# Substitutions in a nanobody against a peptidase M41 domain-containing protein

The target was a peptidase M41 domain-containing protein from Enterobacteriaceae.

Target sequence: MCIHLNLMIFTKIIRGFISAKHEAGHWITGWILEKASKDLVIATTNNGDSYCERNPHPDFVDLEQINSHLGNRIINLLSGAKSESLVCGEFNNEIYIHLIGDYKGAWPDYFMASELFRYYYRSLNPSCRKSFDEEWNLITKKTEEIIKQHELFINSVANEAIRRISGEQSLINFSQADMLNILENHSKGSLTECH

Starting nanobody, numbered sequentially along the chain: EVQLLESGGGEVQPGGSLRLSCAASGFTVRKHFMSWYRQAPGKQREWVSIILLTLEIVYAESVKGRFTISRDNAKNTLYLQMSSLRAEDTAVYYCARNPPFEDGGKLDLTVYWGQGTLVTVKP

Co-folded model of the target and the binder:
Amino acid sequence: MCIHLNLMIFTKIIRGFISAKHEAGHWITGWILEKASKDLVIATTNNGDSYCERNPHPDFVDLEQINSHLGNRIINLLSGAKSESLVCGEFNNEIYIHLIGDYKGAWPDYFMASELFRYYYRSLNPSCRKSFDEEWNLITKKTEEIIKQHELFINSVANEAIRRISGEQSLINFSQADMLNILENHSKGSLTECH
Amino acid sequence: EVQLLESGGGEVQPGGSLRLSCAASGFTVRKHFMSWYRQAPGKQREWVSIILLTLEIVYAESVKGRFTISRDNAKNTLYLQMSSLRAEDTAVYYCARNPPFEDGGKLDLTVYWGQGTLVTVKP
């Protein structure tokens, strides 16, 4: 194998793994919370973008629907970096903090989540809502709960993306049906031992 | 401070075997991409093998079926079991920790390296 091809494949492996965990986090929270997730696309080079396709945002008819959707949307936005930071059943805060830093891979998601949270907090009933920080922590905990509960699914998506990597292909596509099949099958398997 | 200390290199006959070790300190190998690279005299460094965060393992085509990467989390140590060694496997072998993230759409290939351990496969 030529050294040029060796480094190209290695770069695709690292990029594909990172992106697949990130997008699988978006996919699973979008699915669990609102059944909104559709196809998933993983870019293995910088000549394309990774993304999780989803249903359009719904129309709202009352404040409760707005609150619910905003909460779900914030969870979904936080899920990429949280998914990347979950290693062997534990969230690595060093990874998470790096990812949400200025100009880092999850900064756009984190910035949007932070902006939406300002509106979400103000839309909660003032007489029974917790403090700003407490409500943020509740959303963060719920995000972590969903991501941790689905670690097998997330890792299976990443492993499958790695298996599909080739020297010519820059995008790896998972249909919604592919994703649902992986989700169904994760309950039958077990994670490789992390000891 | 991050430190990586390779050992286990030496001279070996064609077809022989060696096991390389990489003792890590300053971080937990379990939580990072861990990899082996090698550099033959007068050539550029090339990737050999990686353990991903999911424990999925990938090998360069040139070593697939002959080399096995593994780790011992209790000892915080990465291994490379090499078998069916060939003359073209002669190189300095480096243990490496790769970053677990990508910066700004460009993959950050900045790694922490050990000093390397020389493997010589006799002609």

All structures and binding outcomes here were computed, not measured in an experiment.

## 1. E56F, D103F and G105R

Combining E56F in CDR2 with D103F and G105R in CDR3 was computed to be strongly unfavorable. In the starting nanobody, E56 touched target N159, D103 formed a salt bridge with target K104, and G105 grazed target R15 and N46. The mutant could not be placed reliably, leaving the cause unresolved, and the start remained the running best.

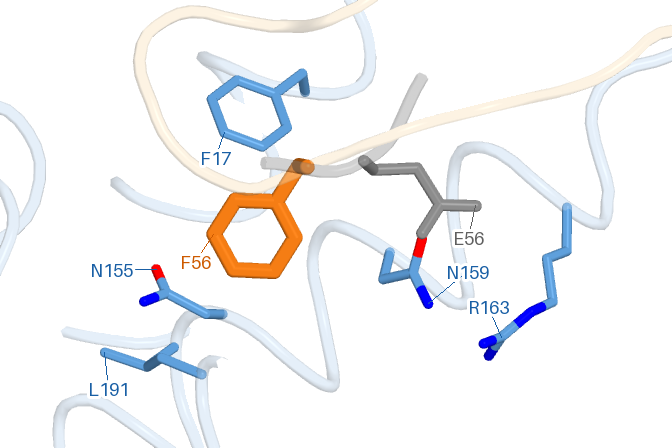
E56F is shown with the old side chain gray, the new one orange, and target residues including N159 and R163 blue. Throughout, dashed lines are the polar contacts of just the one model drawn; the text goes by what most predictions agree on, which may be fewer bonds.

## 2. E56F and D103E

The mutant carrying E56F and D103E was predicted to bind far worse and was dropped. Glutamate preserved the charge that had paired with target K104, yet no dependable binding geometry emerged. The bulky F56 was a plausible culprit, although both mutants containing it also changed D103.

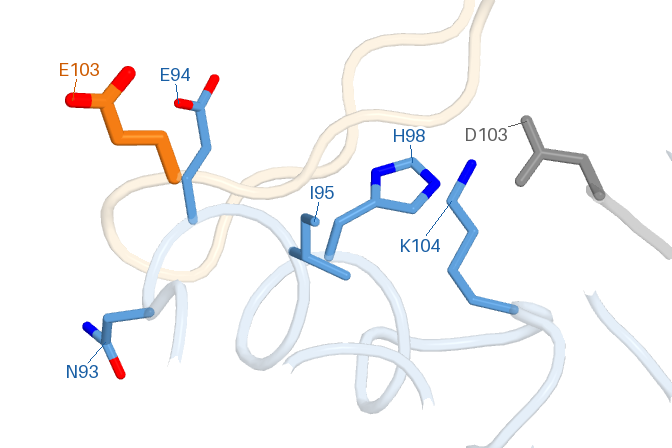
D103E is overlaid on the earlier pose near target H98 and K104.

## 3. E56L and N98T

With E56L and the CDR3 substitution N98T, the nanobody was predicted to bind better and became the running best. L56 retained contact with target N159 and added I162, a suitable nonpolar partner for leucine. T98, like the asparagine before it, only grazed target F10. The added hydrophobic contact may have helped, but neither substitution was tested alone.

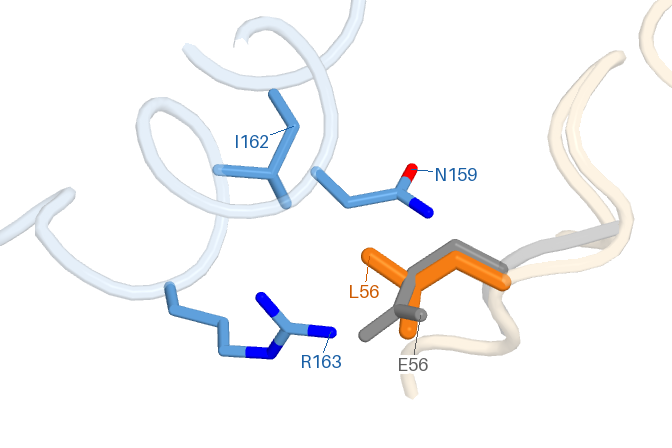
E56L is shown beside target N159, I162 and R163.

## 4. K31D

K31D in CDR1 left predicted binding essentially unchanged and was not kept. K31 had no steady partner in the running best, and aspartate merely brushed target V87, N92 and I95, which probably explained why reversing the charge mattered so little.

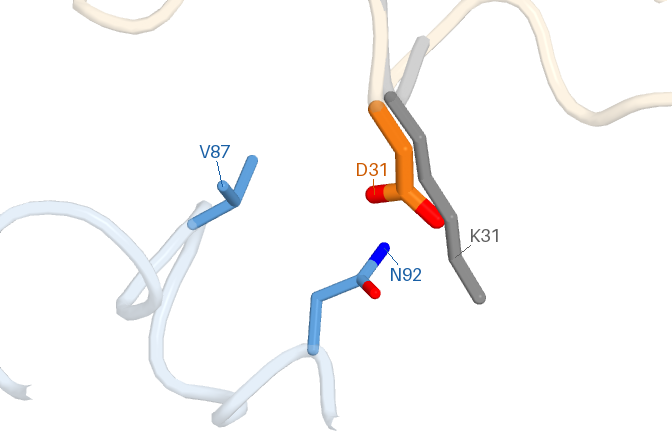
K31D is shown with target V87 and N92.

## 5. R30F and L55I

Pairing R30F in CDR1 with L55I in CDR2 was computed to be unfavorable, so the running best stood. Binder position 30 made only glancing contacts with either side chain. Isoleucine, which branches closer to the backbone than leucine, shifted position 55 from target E193 and C194 to F17 and N155. Nearby, binder L52 lost target I162 and L53 lost target F17, suggesting disturbed CDR2 packing.

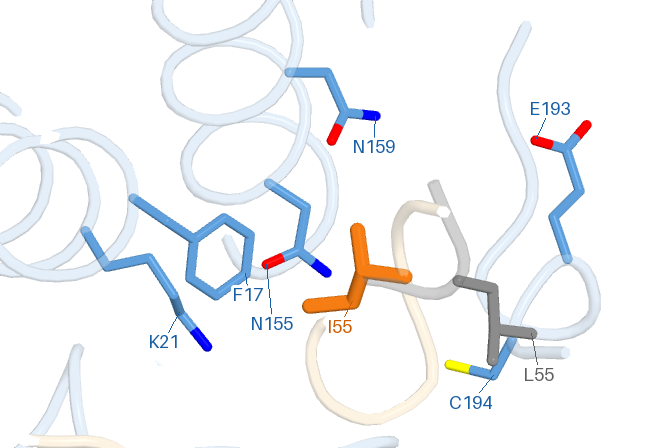
L55I is shown among target F17, N155, E193 and C194.

## 6. L52Y and L55Y

The CDR2 double mutant L52Y and L55Y was predicted to bind far worse and was discarded. L52 had nestled against target I13, F17 and I162, while L55 lay against target E193 and C194. The larger, more polar tyrosines may not have fitted, but there was no reliable pose to confirm this.

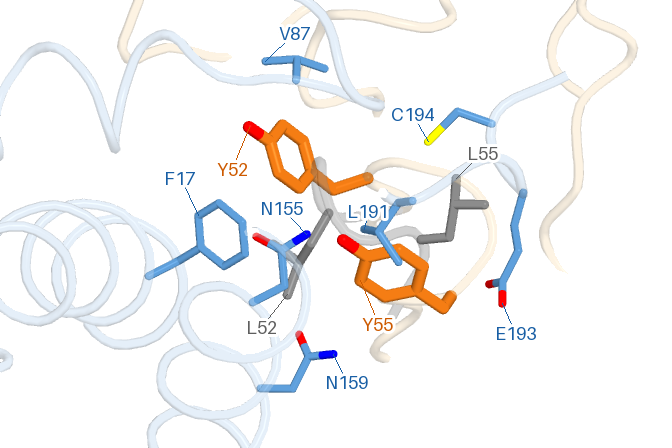
L52Y and L55Y are overlaid on the earlier pose near target F17, E193 and C194.

## 7. L109Q

L109Q in CDR3 was computed to be favorable and entered the running best. Leucine had touched target F10, whereas glutamine found no steady partner, and binder W47 lost a hydrogen bond to the backbone of target N6. These contacts did not explain the gain.

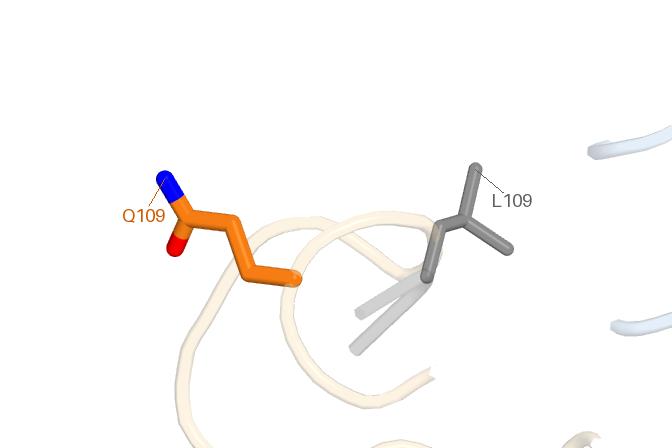
L109Q is shown with the old binder overlaid on the new pose and no target residue close enough to draw.

## 8. T98L and L107I

Together, T98L and L107I in CDR3 were computed to be strongly unfavorable and were not carried forward. L98 made fuller contact with target F10 than threonine had, position 107 kept target I14, and framework E46 lost target I3. The larger residue at 98 might have displaced the loop, although the pair did not isolate that effect.

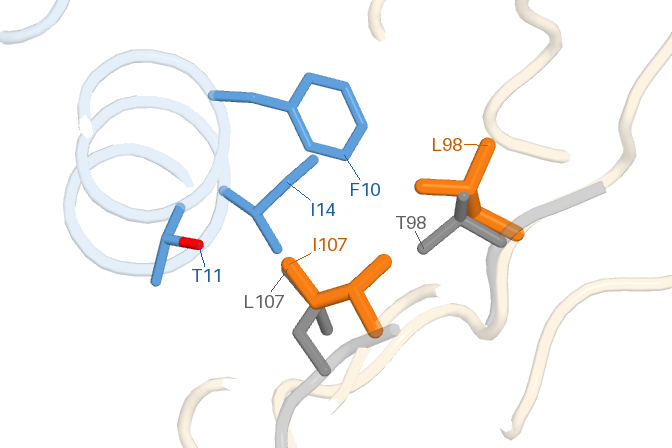
T98L and L107I are shown with target F10, T11 and I14.

## 9. L56I and E102R

The mutant with L56I in CDR2 and E102R in CDR3 was predicted to bind far worse and was set aside. I56 exchanged target R163 for F17. Reversing the charge at 102 replaced a salt bridge to target R15 with one to E84 and added a hydrogen bond to target H22, while binder L107 lost target I14. The new interactions apparently did not compensate for those lost.

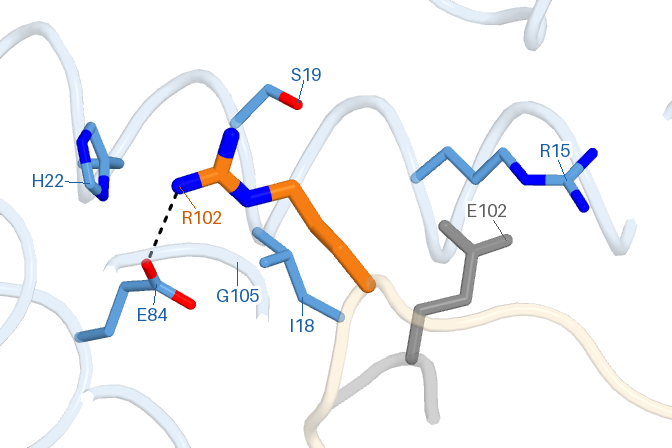
E102R is shown near target R15, H22 and E84.

## 10. F101T

On its own, F101T in CDR3 was computed to be unfavorable, so phenylalanine stayed. Its ring had rested against target H98, whereas threonine touched target I95 and L99. The small polar side chain was probably a poor replacement for a broad aromatic surface.

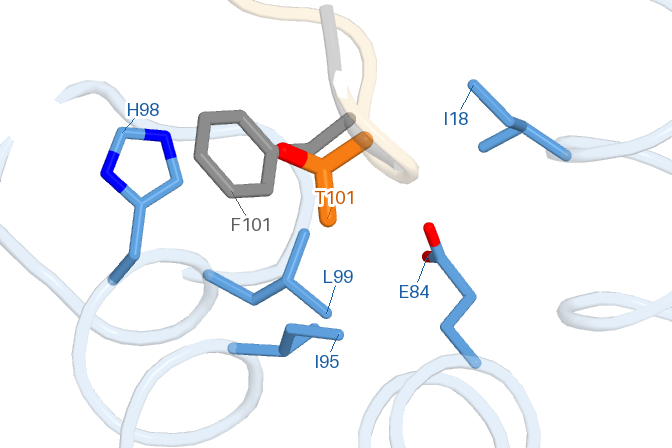
F101T is shown with target I95, H98 and L99.

## 11. K31D and L107I

Combining K31D with L107I gave a mutant predicted to bind better, and it became the running best. Binder K31, which by then formed a salt bridge with target E90, gave way to an aspartate hydrogen-bonded to target N92. I107 kept target I14 and added T11 and R15 along the same helix. K31D had been neutral earlier, hinting that I107 contributed and that T98L had harmed mutant 8, though the backgrounds differed.

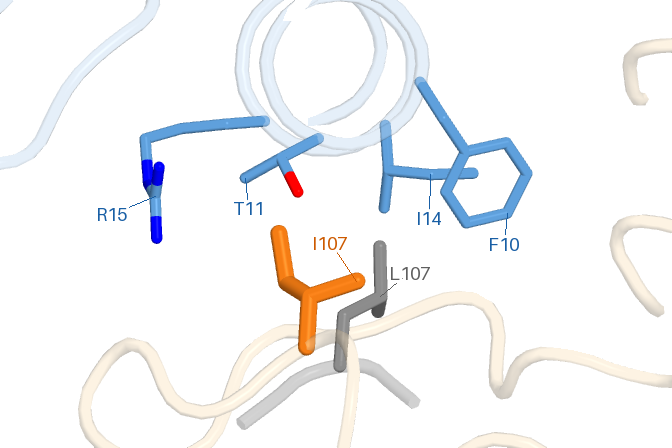
L107I is shown against target T11, I14 and R15.

## 12. G105R and Q109L

G105R with the reversion Q109L was computed to be unfavorable, and neither was kept. The backbone of G105 had hydrogen-bonded to target R15, but arginine held no steady contact, nor did either residue at 109. Glycine's flexibility may have suited this stretch of CDR3, though the reversion also undid an earlier gain.

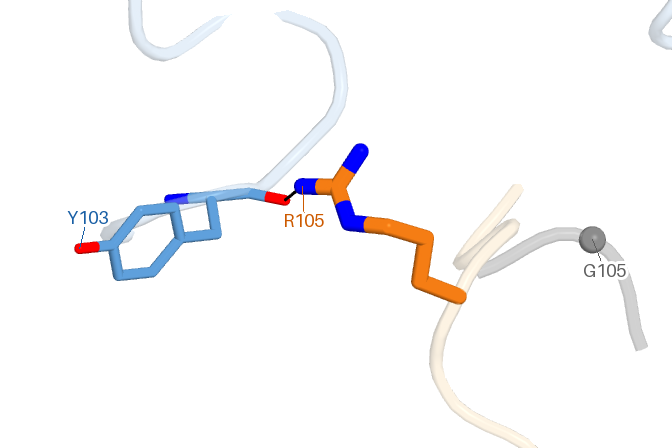
G105R is shown near target Y103, with the old binder overlaid on the new pose.

## 13. I57T, P99V and Q109L

With I57T in CDR2 and P99V and Q109L in CDR3, the nanobody was predicted to bind better, and all three joined the running best. Positions 57 and 99 had no steady target contact before or after, but L109 now reached target T11 and I14. Binder T98 gained target F10, P100 moved from target I95 to I18, and F101 lost target H98. Removing a rigid proline may have let CDR3 settle along the helix, though no single substitution could be credited.

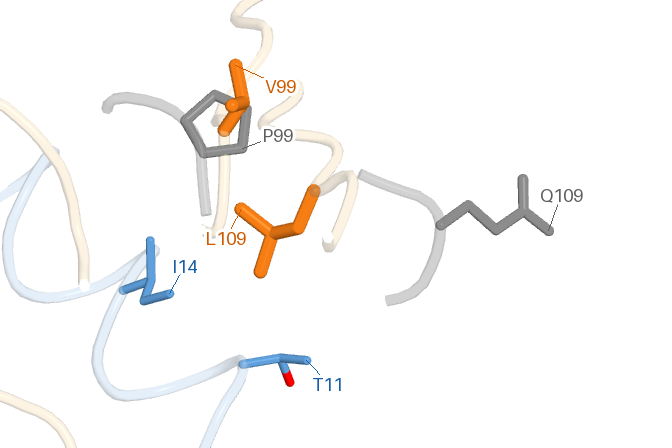
Q109L and P99V are shown with target T11 and I14, the old binder overlaid on the new pose.

## 14. R30K

R30K in CDR1 was computed to be roughly neutral and was not adopted. Arginine had touched target C88 and formed a salt bridge with target E90, whereas lysine only skimmed target V87. That bridge was perhaps dispensable, or offset by a new contact between binder F101 and target K104.

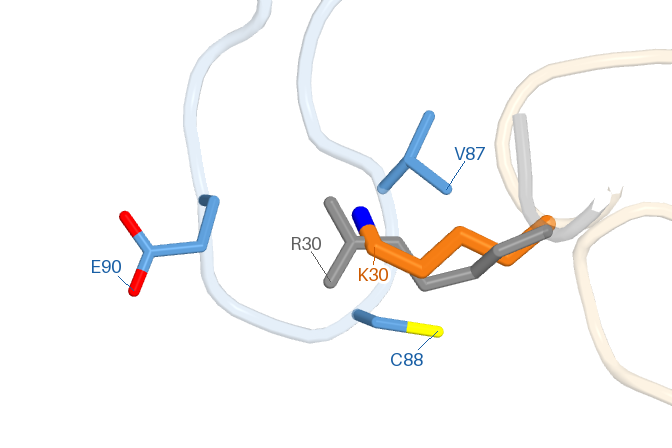
R30K is shown beside target V87, C88 and E90.

## 15. F33H and I107F

The mutant carrying F33H in CDR1 and I107F in CDR3 was predicted to bind far worse, leaving the running best unchanged. The more polar H33 kept target I14 and F17 but lost I18. F107 touched more of the helix yet gave up a backbone hydrogen bond to target R15. Either loss could have contributed.

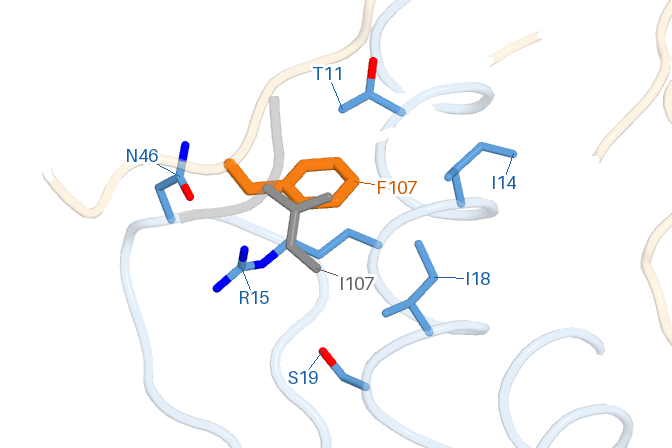
I107F is shown with target T11, I14, R15, I18 and N46.

## The best design and what the predictions favored

Mutant 13 was the best overall and was predicted to bind far better than the start. It carried K31D, E56L, I57T, N98T, P99V and L107I, with position 109 back at leucine.

Final sequence: EVQLLESGGGEVQPGGSLRLSCAASGFTVRDHFMSWYRQAPGKQREWVSIILLTLLTVYAESVKGRFTISRDNAKNTLYLQMSSLRAEDTAVYYCARTVPFEDGGKIDLTVYWGQGTLVTVKP

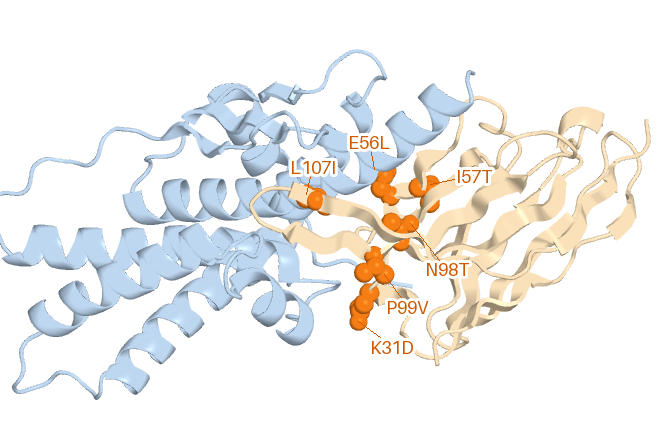
The final complex is shown with the target pale blue, the binder pale orange, and side chains differing from the start as orange spheres.

The predictions favored hydrophobic coverage of the target's helical face at F10, I13, I14, F17 and I18. The binder supplied aromatic F33, Y37 and W47, aliphatic I50, L52, L53, V58, I107 and L109, and the small T98, although the preference for leucine at 109 depended on context. Beside this core, leucines at 55 and 56 met target C194 and I162, respectively. Polar anchors joined binder T54 to target N159, acidic D103 to target K104, and the I107 backbone to target R15 and N46.

The predictions disfavored threonine at binder position 101. They also disfavored combinations that put aromatic rings at 52, 55, 56 or 107, leucine at 98, histidine at 33, or arginine at 102 or 105, though none of these was tested alone. Overall, they favored keeping the existing aromatic core, surrounding it with medium-sized aliphatic side chains, and preserving the acidic, glycine-rich stretch of CDR3.